The target was a DUF1425 domain-containing protein from an unclassified member of the candidate division Zixibacteria, possibly represented by a single domain. The site comprised a hydrophobic N-terminal helix, a second short helical stretch and nearby loops.

Target sequence: MIFITFILNSACMFTATQVKRTPIELTHPVVYKELSLKPQVGVLKTEDDIVNGLLQAKVILKNMVNWTVNCEVKVKFRDKDGFDLEDPWGWFPLTLESSELKTFTRIAPSPEAVNYTVIIQKASIDR

Starting binder, a 66-residue minibinder with four helices: QSLEQEMFEIFANALDALEDEDEEVVIARLKEEASKFSEEDFEKFFEENKEQFKELFEEFEERISQ

All structures and binding effects were computed and would need confirmation by experiment. Each mutant was made from the baseline, the best design up to that point.

## Mutant 1: A12E/E39L

Binder Ala12, in helix 1, grazed target Ser36, and Glu39, in helix 3, packed against target Phe3. Per the model, A12E/E39L probably impaired recognition severely. No reliable binding arrangement emerged. A larger, charged residue may not have fitted beside Ser36, but neither change was tested alone.

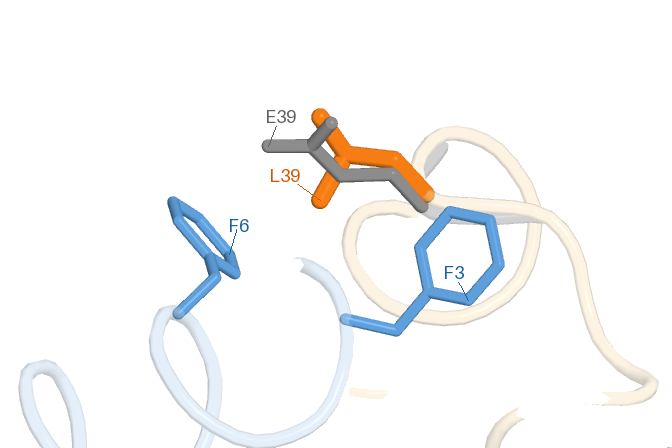
E39L is shown with target Phe3 and Phe6; in close-ups, the old side chain is gray, the new one orange and target residues blue. Only one of the repeated predictions is pictured each time, with dashes for its possible hydrogen bonds; the text counts only contacts that most of the models share.

## Mutant 2: F37Q/F57H

The binder's loop residue Phe37 had no consistent target contact, while Phe57, in helix 4, rested on target Ala11. The F37Q/F57H variant was expected to bind more weakly than the baseline. The binder shifted, His57 met target Ile7, and binder Glu4 lost its hydrogen bond to target Asn66. Histidine may have been too polar for this hydrophobic surface, although losing Phe37 could also have disturbed the fold.

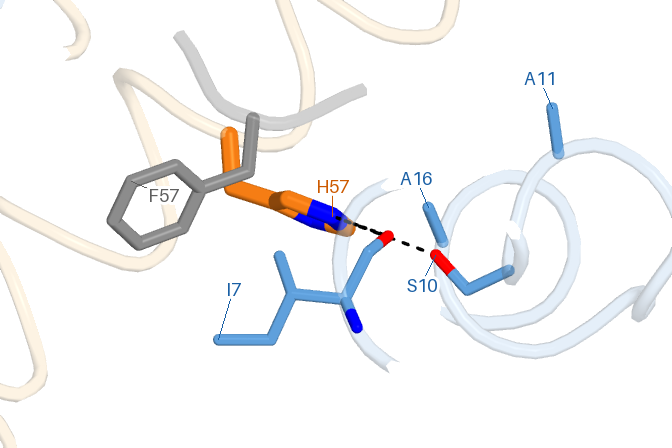
F57H is shown with target Ile7, Ser10, Ala11 and Ala16.

## Mutant 3: E43N/E58V

Binder Glu43, in helix 3, lay against target Phe6, and Glu58, in helix 4, brushed target Thr15. The binder with E43N/E58V roughly matched the baseline in predicted binding and was not retained. Asn43 kept the Phe6 contact and Val58 only skimmed target Phe14, suggesting that neither charge was essential.

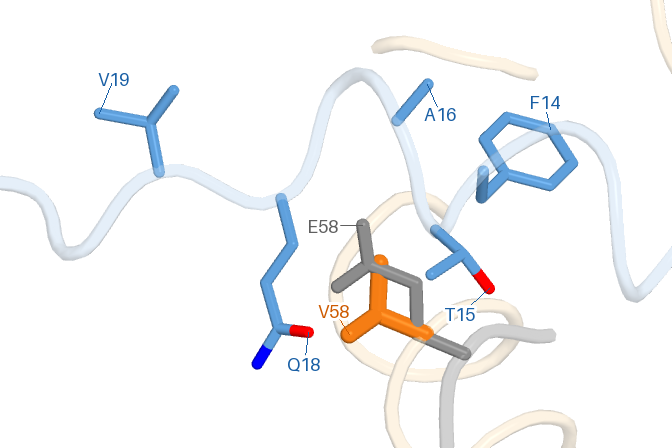
E58V is shown with target Phe14, Thr15, Ala16, Gln18 and Val19.

## Mutant 4: F42W/F45Q

In binder helix 3, Phe42 packed against target Ile7, whereas Phe45 made no lasting target contact. Per the model, F42W/F45Q probably enhanced recognition, and it became the baseline. Trp42 stayed on Ile7, and Gln45 remained uninvolved. Binder Asp16 gained a hydrogen bond to the backbone of target Leu35, and both it and Leu15 packed against target Ser36. Meanwhile, binder Phe53 left the interface and Glu55 lost its salt bridge to target Lys38. The larger indole ring may have covered the hydrophobic helix better, but its effect could not be separated from that of F45Q.

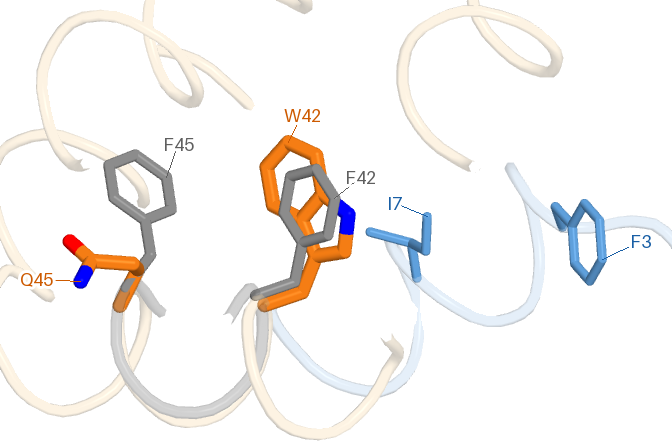
F42W and F45Q are shown with target Phe3 and Ile7.

## Mutant 5: L15T/K31W

Binder Leu15, in helix 1, contacted target Leu35 and Ser36, and Lys31, in helix 2, leaned on target Ile4. The L15T/K31W variant was predicted to bind far more weakly than the baseline. Thr15 scarcely reached Leu35, Trp31 lay on target Phe3, and the binder moved. A polar residue facing Leu35, or a bulky ring replacing flexible lysine, could have been responsible.

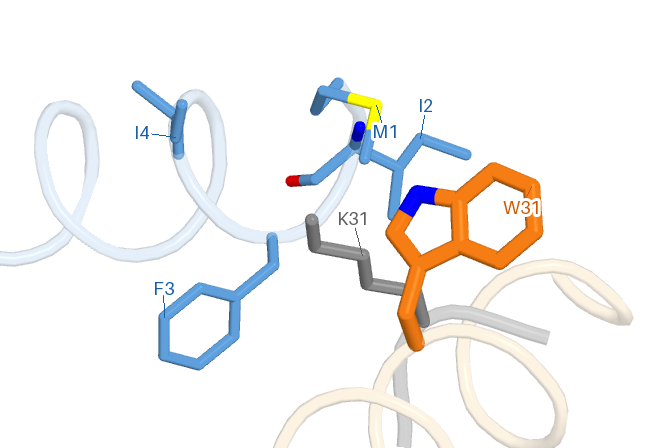
K31W is shown with target Met1, Ile2, Phe3 and Ile4.

## Mutant 6: E19K/E59H

Binder Glu19, in helix 1, had no regular target partner, and Glu59, in helix 4, formed a salt bridge with target Lys38. The binder with E19K/E59H underperformed the baseline in the prediction. Lys19 hydrogen-bonded to the backbone of target Lys33, but His59 only grazed target Leu35 and Lys38, and binder Asp16 lost its bond to the Leu35 backbone. Histidine apparently offered little in exchange for the salt bridge.

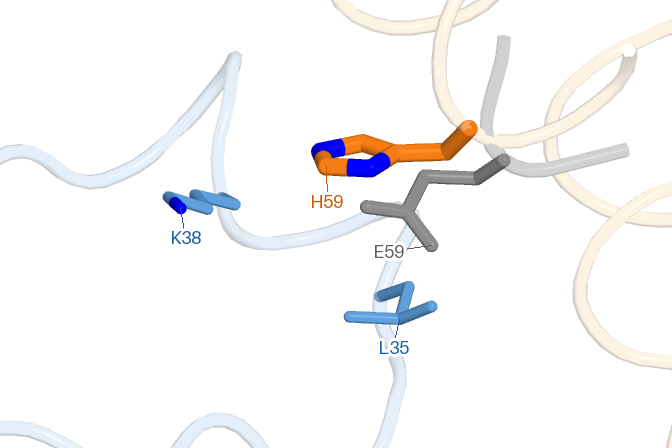
E59H is shown with target Leu35 and Lys38.

## Mutant 7: F8Q/L56V

Binder Phe8, in helix 1, nestled against target Pro39, Gln40 and Trp67, and Leu56, in helix 4, also met Pro39. Per the model, F8Q/L56V probably impaired recognition greatly. The binder could not be placed with confidence. Both changes removed hydrophobic bulk around Pro39, which may have undermined that patch.

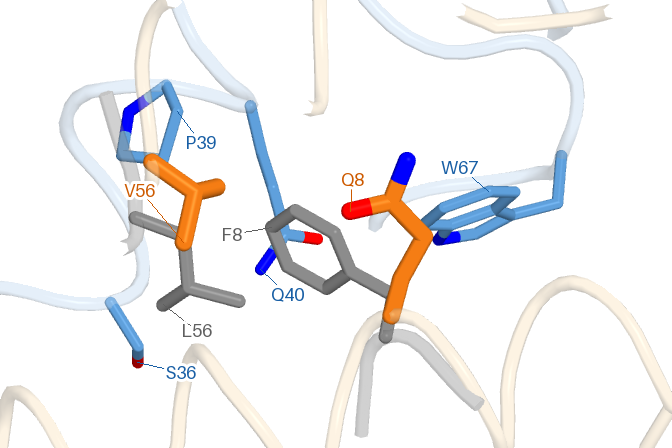
F8Q and L56V are shown with target Ser36, Pro39, Gln40 and Trp67.

## Mutant 8: E39Y/K50R

In the baseline, binder Glu39 rested on target Phe6, and Lys50, in helix 4, on target Phe14 and Gln18. The E39Y/K50R variant was expected to bind on par with the baseline and was set aside. The binder shifted, leaving Tyr39 just touching target Asn9 and Cys12, and Arg50 without a stable contact. New packing of binder Lys54 on target Val19, and of Glu55 on target Arg21, may have compensated.

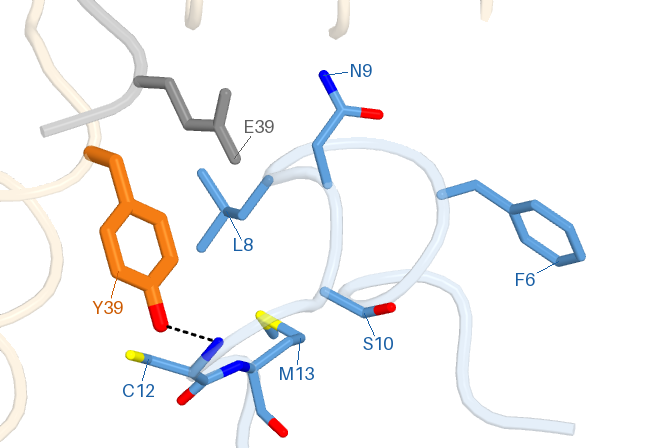
E39Y is shown with target Phe6, Leu8, Asn9, Ser10, Cys12 and Met13.

## Mutant 9: A12G/E59L

Binder Ala12 lightly touched target Ser36, and Glu59 paired with target Lys38. The binder with A12G/E59L was predicted to outbind the baseline and replaced it. Gly12 still grazed Ser36, while Leu59 packed against Lys38 and target Pro39, although binder Leu15, Leu56 and Phe57 lost some packing. Leucine against the proline ring and lysine's aliphatic stem plausibly outweighed the salt bridge, and glycine may have allowed a closer approach.

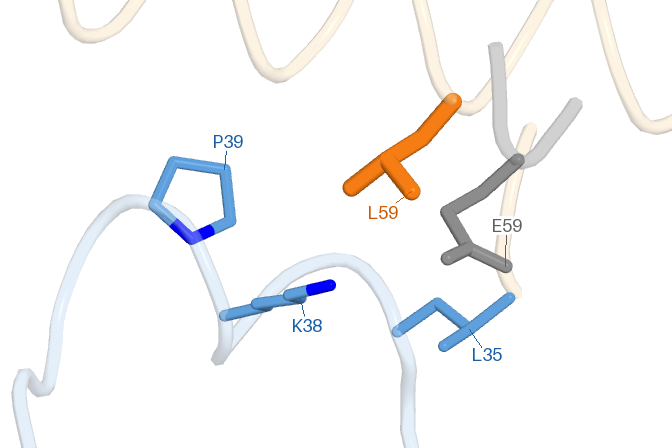
E59L is shown with target Leu35, Lys38 and Pro39.

## Mutant 10: E4N/F53M

Binder Glu4, in helix 1, hydrogen-bonded to target Asn66 and lay against target Trp67; Phe53, in helix 4, no longer engaged the target. Per the model, E4N/F53M probably left recognition intact, and the baseline stood. Asn4 kept only the Trp67 contact and Met53 found no partner, so the hydrogen bond appeared dispensable.

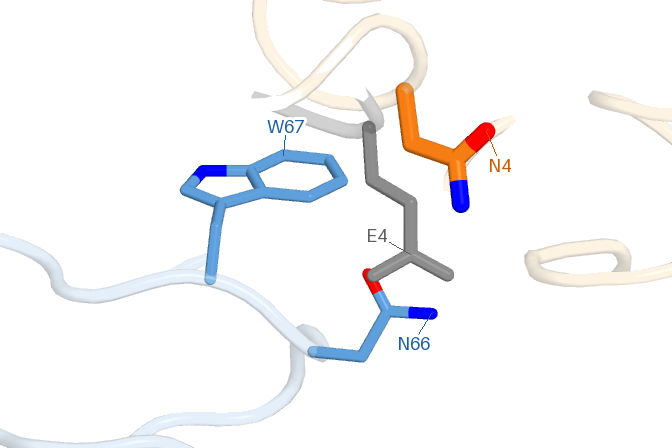
E4N is shown with target Asn66 and Trp67.

## Mutant 11: L15V/I64L

Binder Leu15 packed against target Leu35, and Ile64, late in helix 4, skimmed target Leu8. The L15V/I64L variant was predicted to bind about as well as the baseline and was not kept. Val15 only brushed Leu35 and Leu64 lost contact, while binder Leu56 returned to target Pro39. A shorter hydrophobic residue therefore seemed tolerable at position 15.

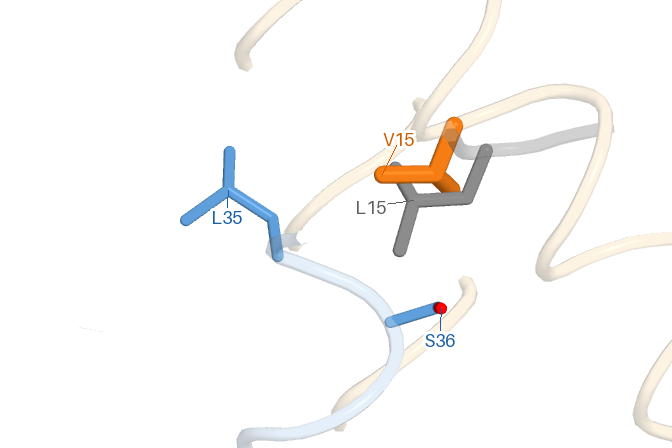
L15V is shown with target Leu35 and Ser36.

## Mutant 12: F8M/E55V

Binder Phe8 spanned target Pro39, Gln40 and Trp67, and Glu55, in helix 4, lay on target Lys38 and Pro39. The binder with F8M/E55V fell below the baseline in computed binding. Val55 preserved the contacts of Glu55, but Met8 reached only Trp67, and binder Leu59 slipped off Pro39. Methionine probably covered the patch less fully than an aromatic ring, though valine may also have contributed.

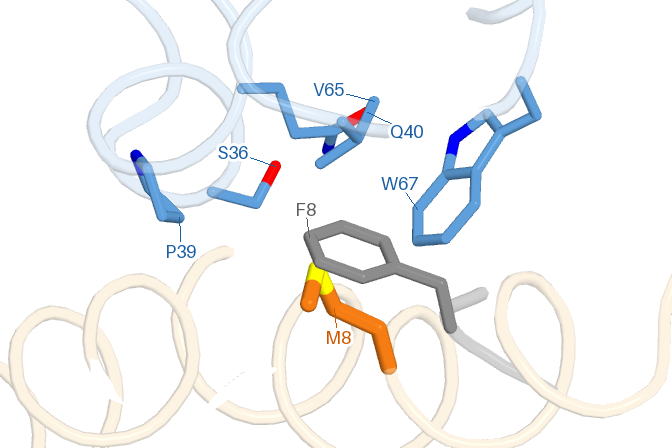
F8M is shown with target Ser36, Pro39, Gln40, Val65 and Trp67.

## Mutant 13: K31R/N49L

Binder Lys31 rested on target Ile4, and the loop residue Asn49 grazed target Asn66. Per the model, K31R/N49L probably left recognition much as it was, and it was not adopted. Arg31 held Ile4, consistent with its similarly long, flexible stem. Leu49 gained packing on target Val65 and Trp67, perhaps offset by binder Ala34 leaving Ile4 and Phe60 leaving target Leu8.

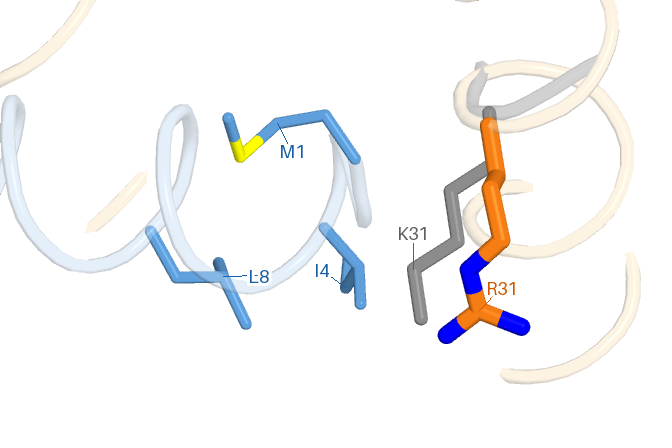
K31R is shown with target Met1, Ile4 and Leu8.

## Mutant 14: N13K/L59E

Binder Asn13, in helix 1, just reached target Lys122, and Leu59 covered target Lys38 and Pro39. The N13K/L59E variant was expected to bind more weakly than the baseline. Glu59 restored the Lys38 salt bridge without packing on Pro39, Lys13 made no sustained contact, and binder Asp16 lost its packing on target Ser36. This agreed with a preference for leucine at position 59, although repulsion between Lys13 and Lys122 was also possible.

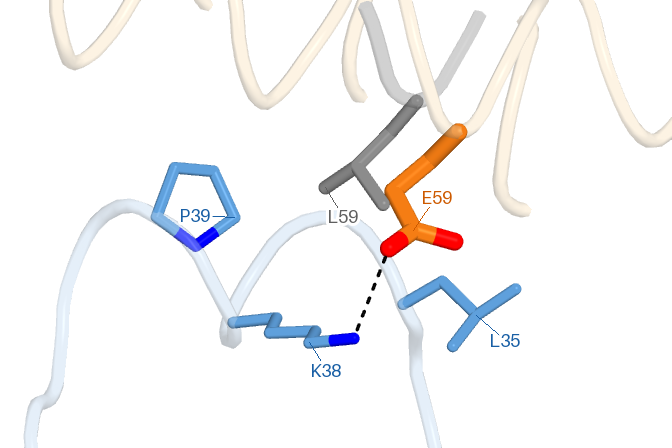
L59E is shown with target Leu35, Lys38 and Pro39.

## Mutant 15: G12P/E55Y

Binder Gly12 sat lightly against target Ser36, and Glu55 packed on target Lys38 and Pro39. The binder with G12P/E55Y greatly underperformed the baseline in the prediction, yielding no dependable complex. Proline may have distorted helix 1, or tyrosine may have crowded the surface around Pro39.

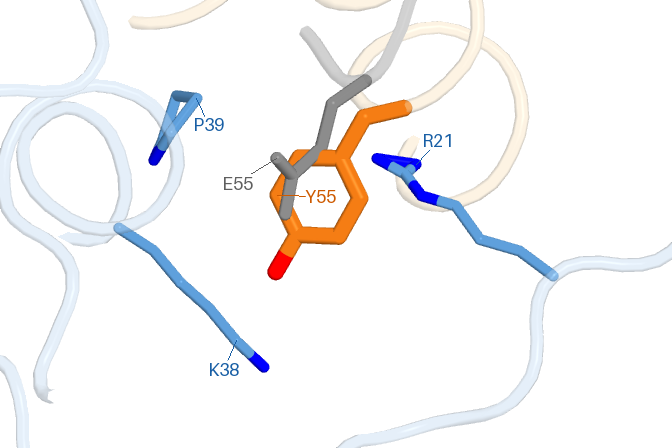
E55Y is shown with target Arg21, Lys38 and Pro39.

## Mutant 16: E4A/L15A

Binder Glu4 engaged target Asn66 and Trp67, and Leu15 met target Leu35. Per the model, E4A/L15A probably impaired recognition sharply. Ala4 still touched Trp67 but lacked the Asn66 hydrogen bond, and Ala15 lost contact with the target. Because that bond had seemed dispensable in mutant 10, the likelier cause was removal of hydrophobic bulk at position 15, which valine had partly preserved.

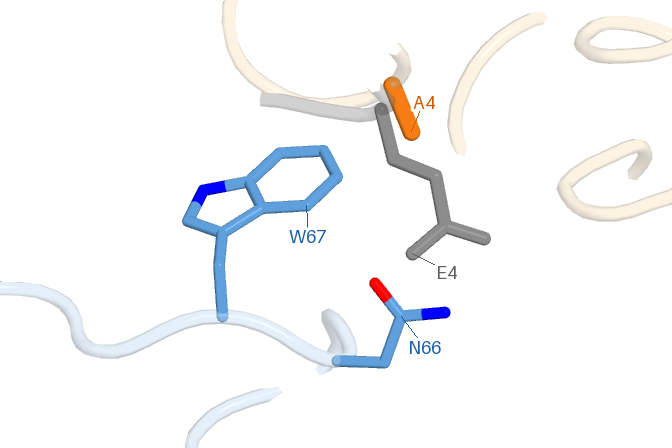
E4A is shown with target Asn66 and Trp67.

## Final design

The best design was mutant 9, carrying A12G/F42W/F45Q/E59L. It was predicted to bind far better than the starting binder, with a confidently modelled interface.

Final sequence: QSLEQEMFEIFGNALDALEDEDEEVVIARLKEEASKFSEEDWEKQFEENKEQFKELFELFEERISQ

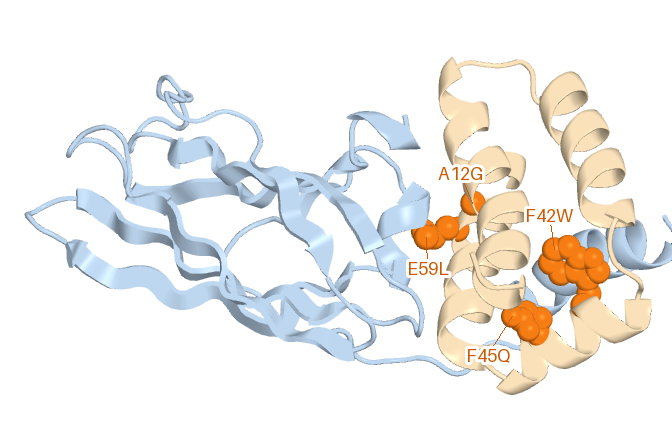
The final complex is shown with the target pale blue, the binder pale orange and side chains differing from the start as orange spheres.

The predictions favored hydrophobic coverage of several target patches, though paired changes left each individual preference an inference. The target's N-terminal helix took large aromatics, with binder Trp42 on Phe3 and Ile7, supported by Phe46, Phe57 and Phe60, and accepted lysine or arginine at binder position 31 against Ile4. Target Pro39, Gln40 and Trp67 suited phenylalanine at binder position 8, while Lys38 and Pro39 suited leucine at 59. Target Leu35 favored leucine or valine at binder position 15, and Ser36 a tiny residue at 12. Binder Asp16, never varied, supplied hydrogen bonds to target Leu35 and Ser36 and a salt bridge to Lys122.

The predictions argued against mutants that replaced binder Phe8 or Glu55, or that placed glutamate or proline at 12, threonine or alanine at 15, tryptophan at 31, or histidine at 57 or 59.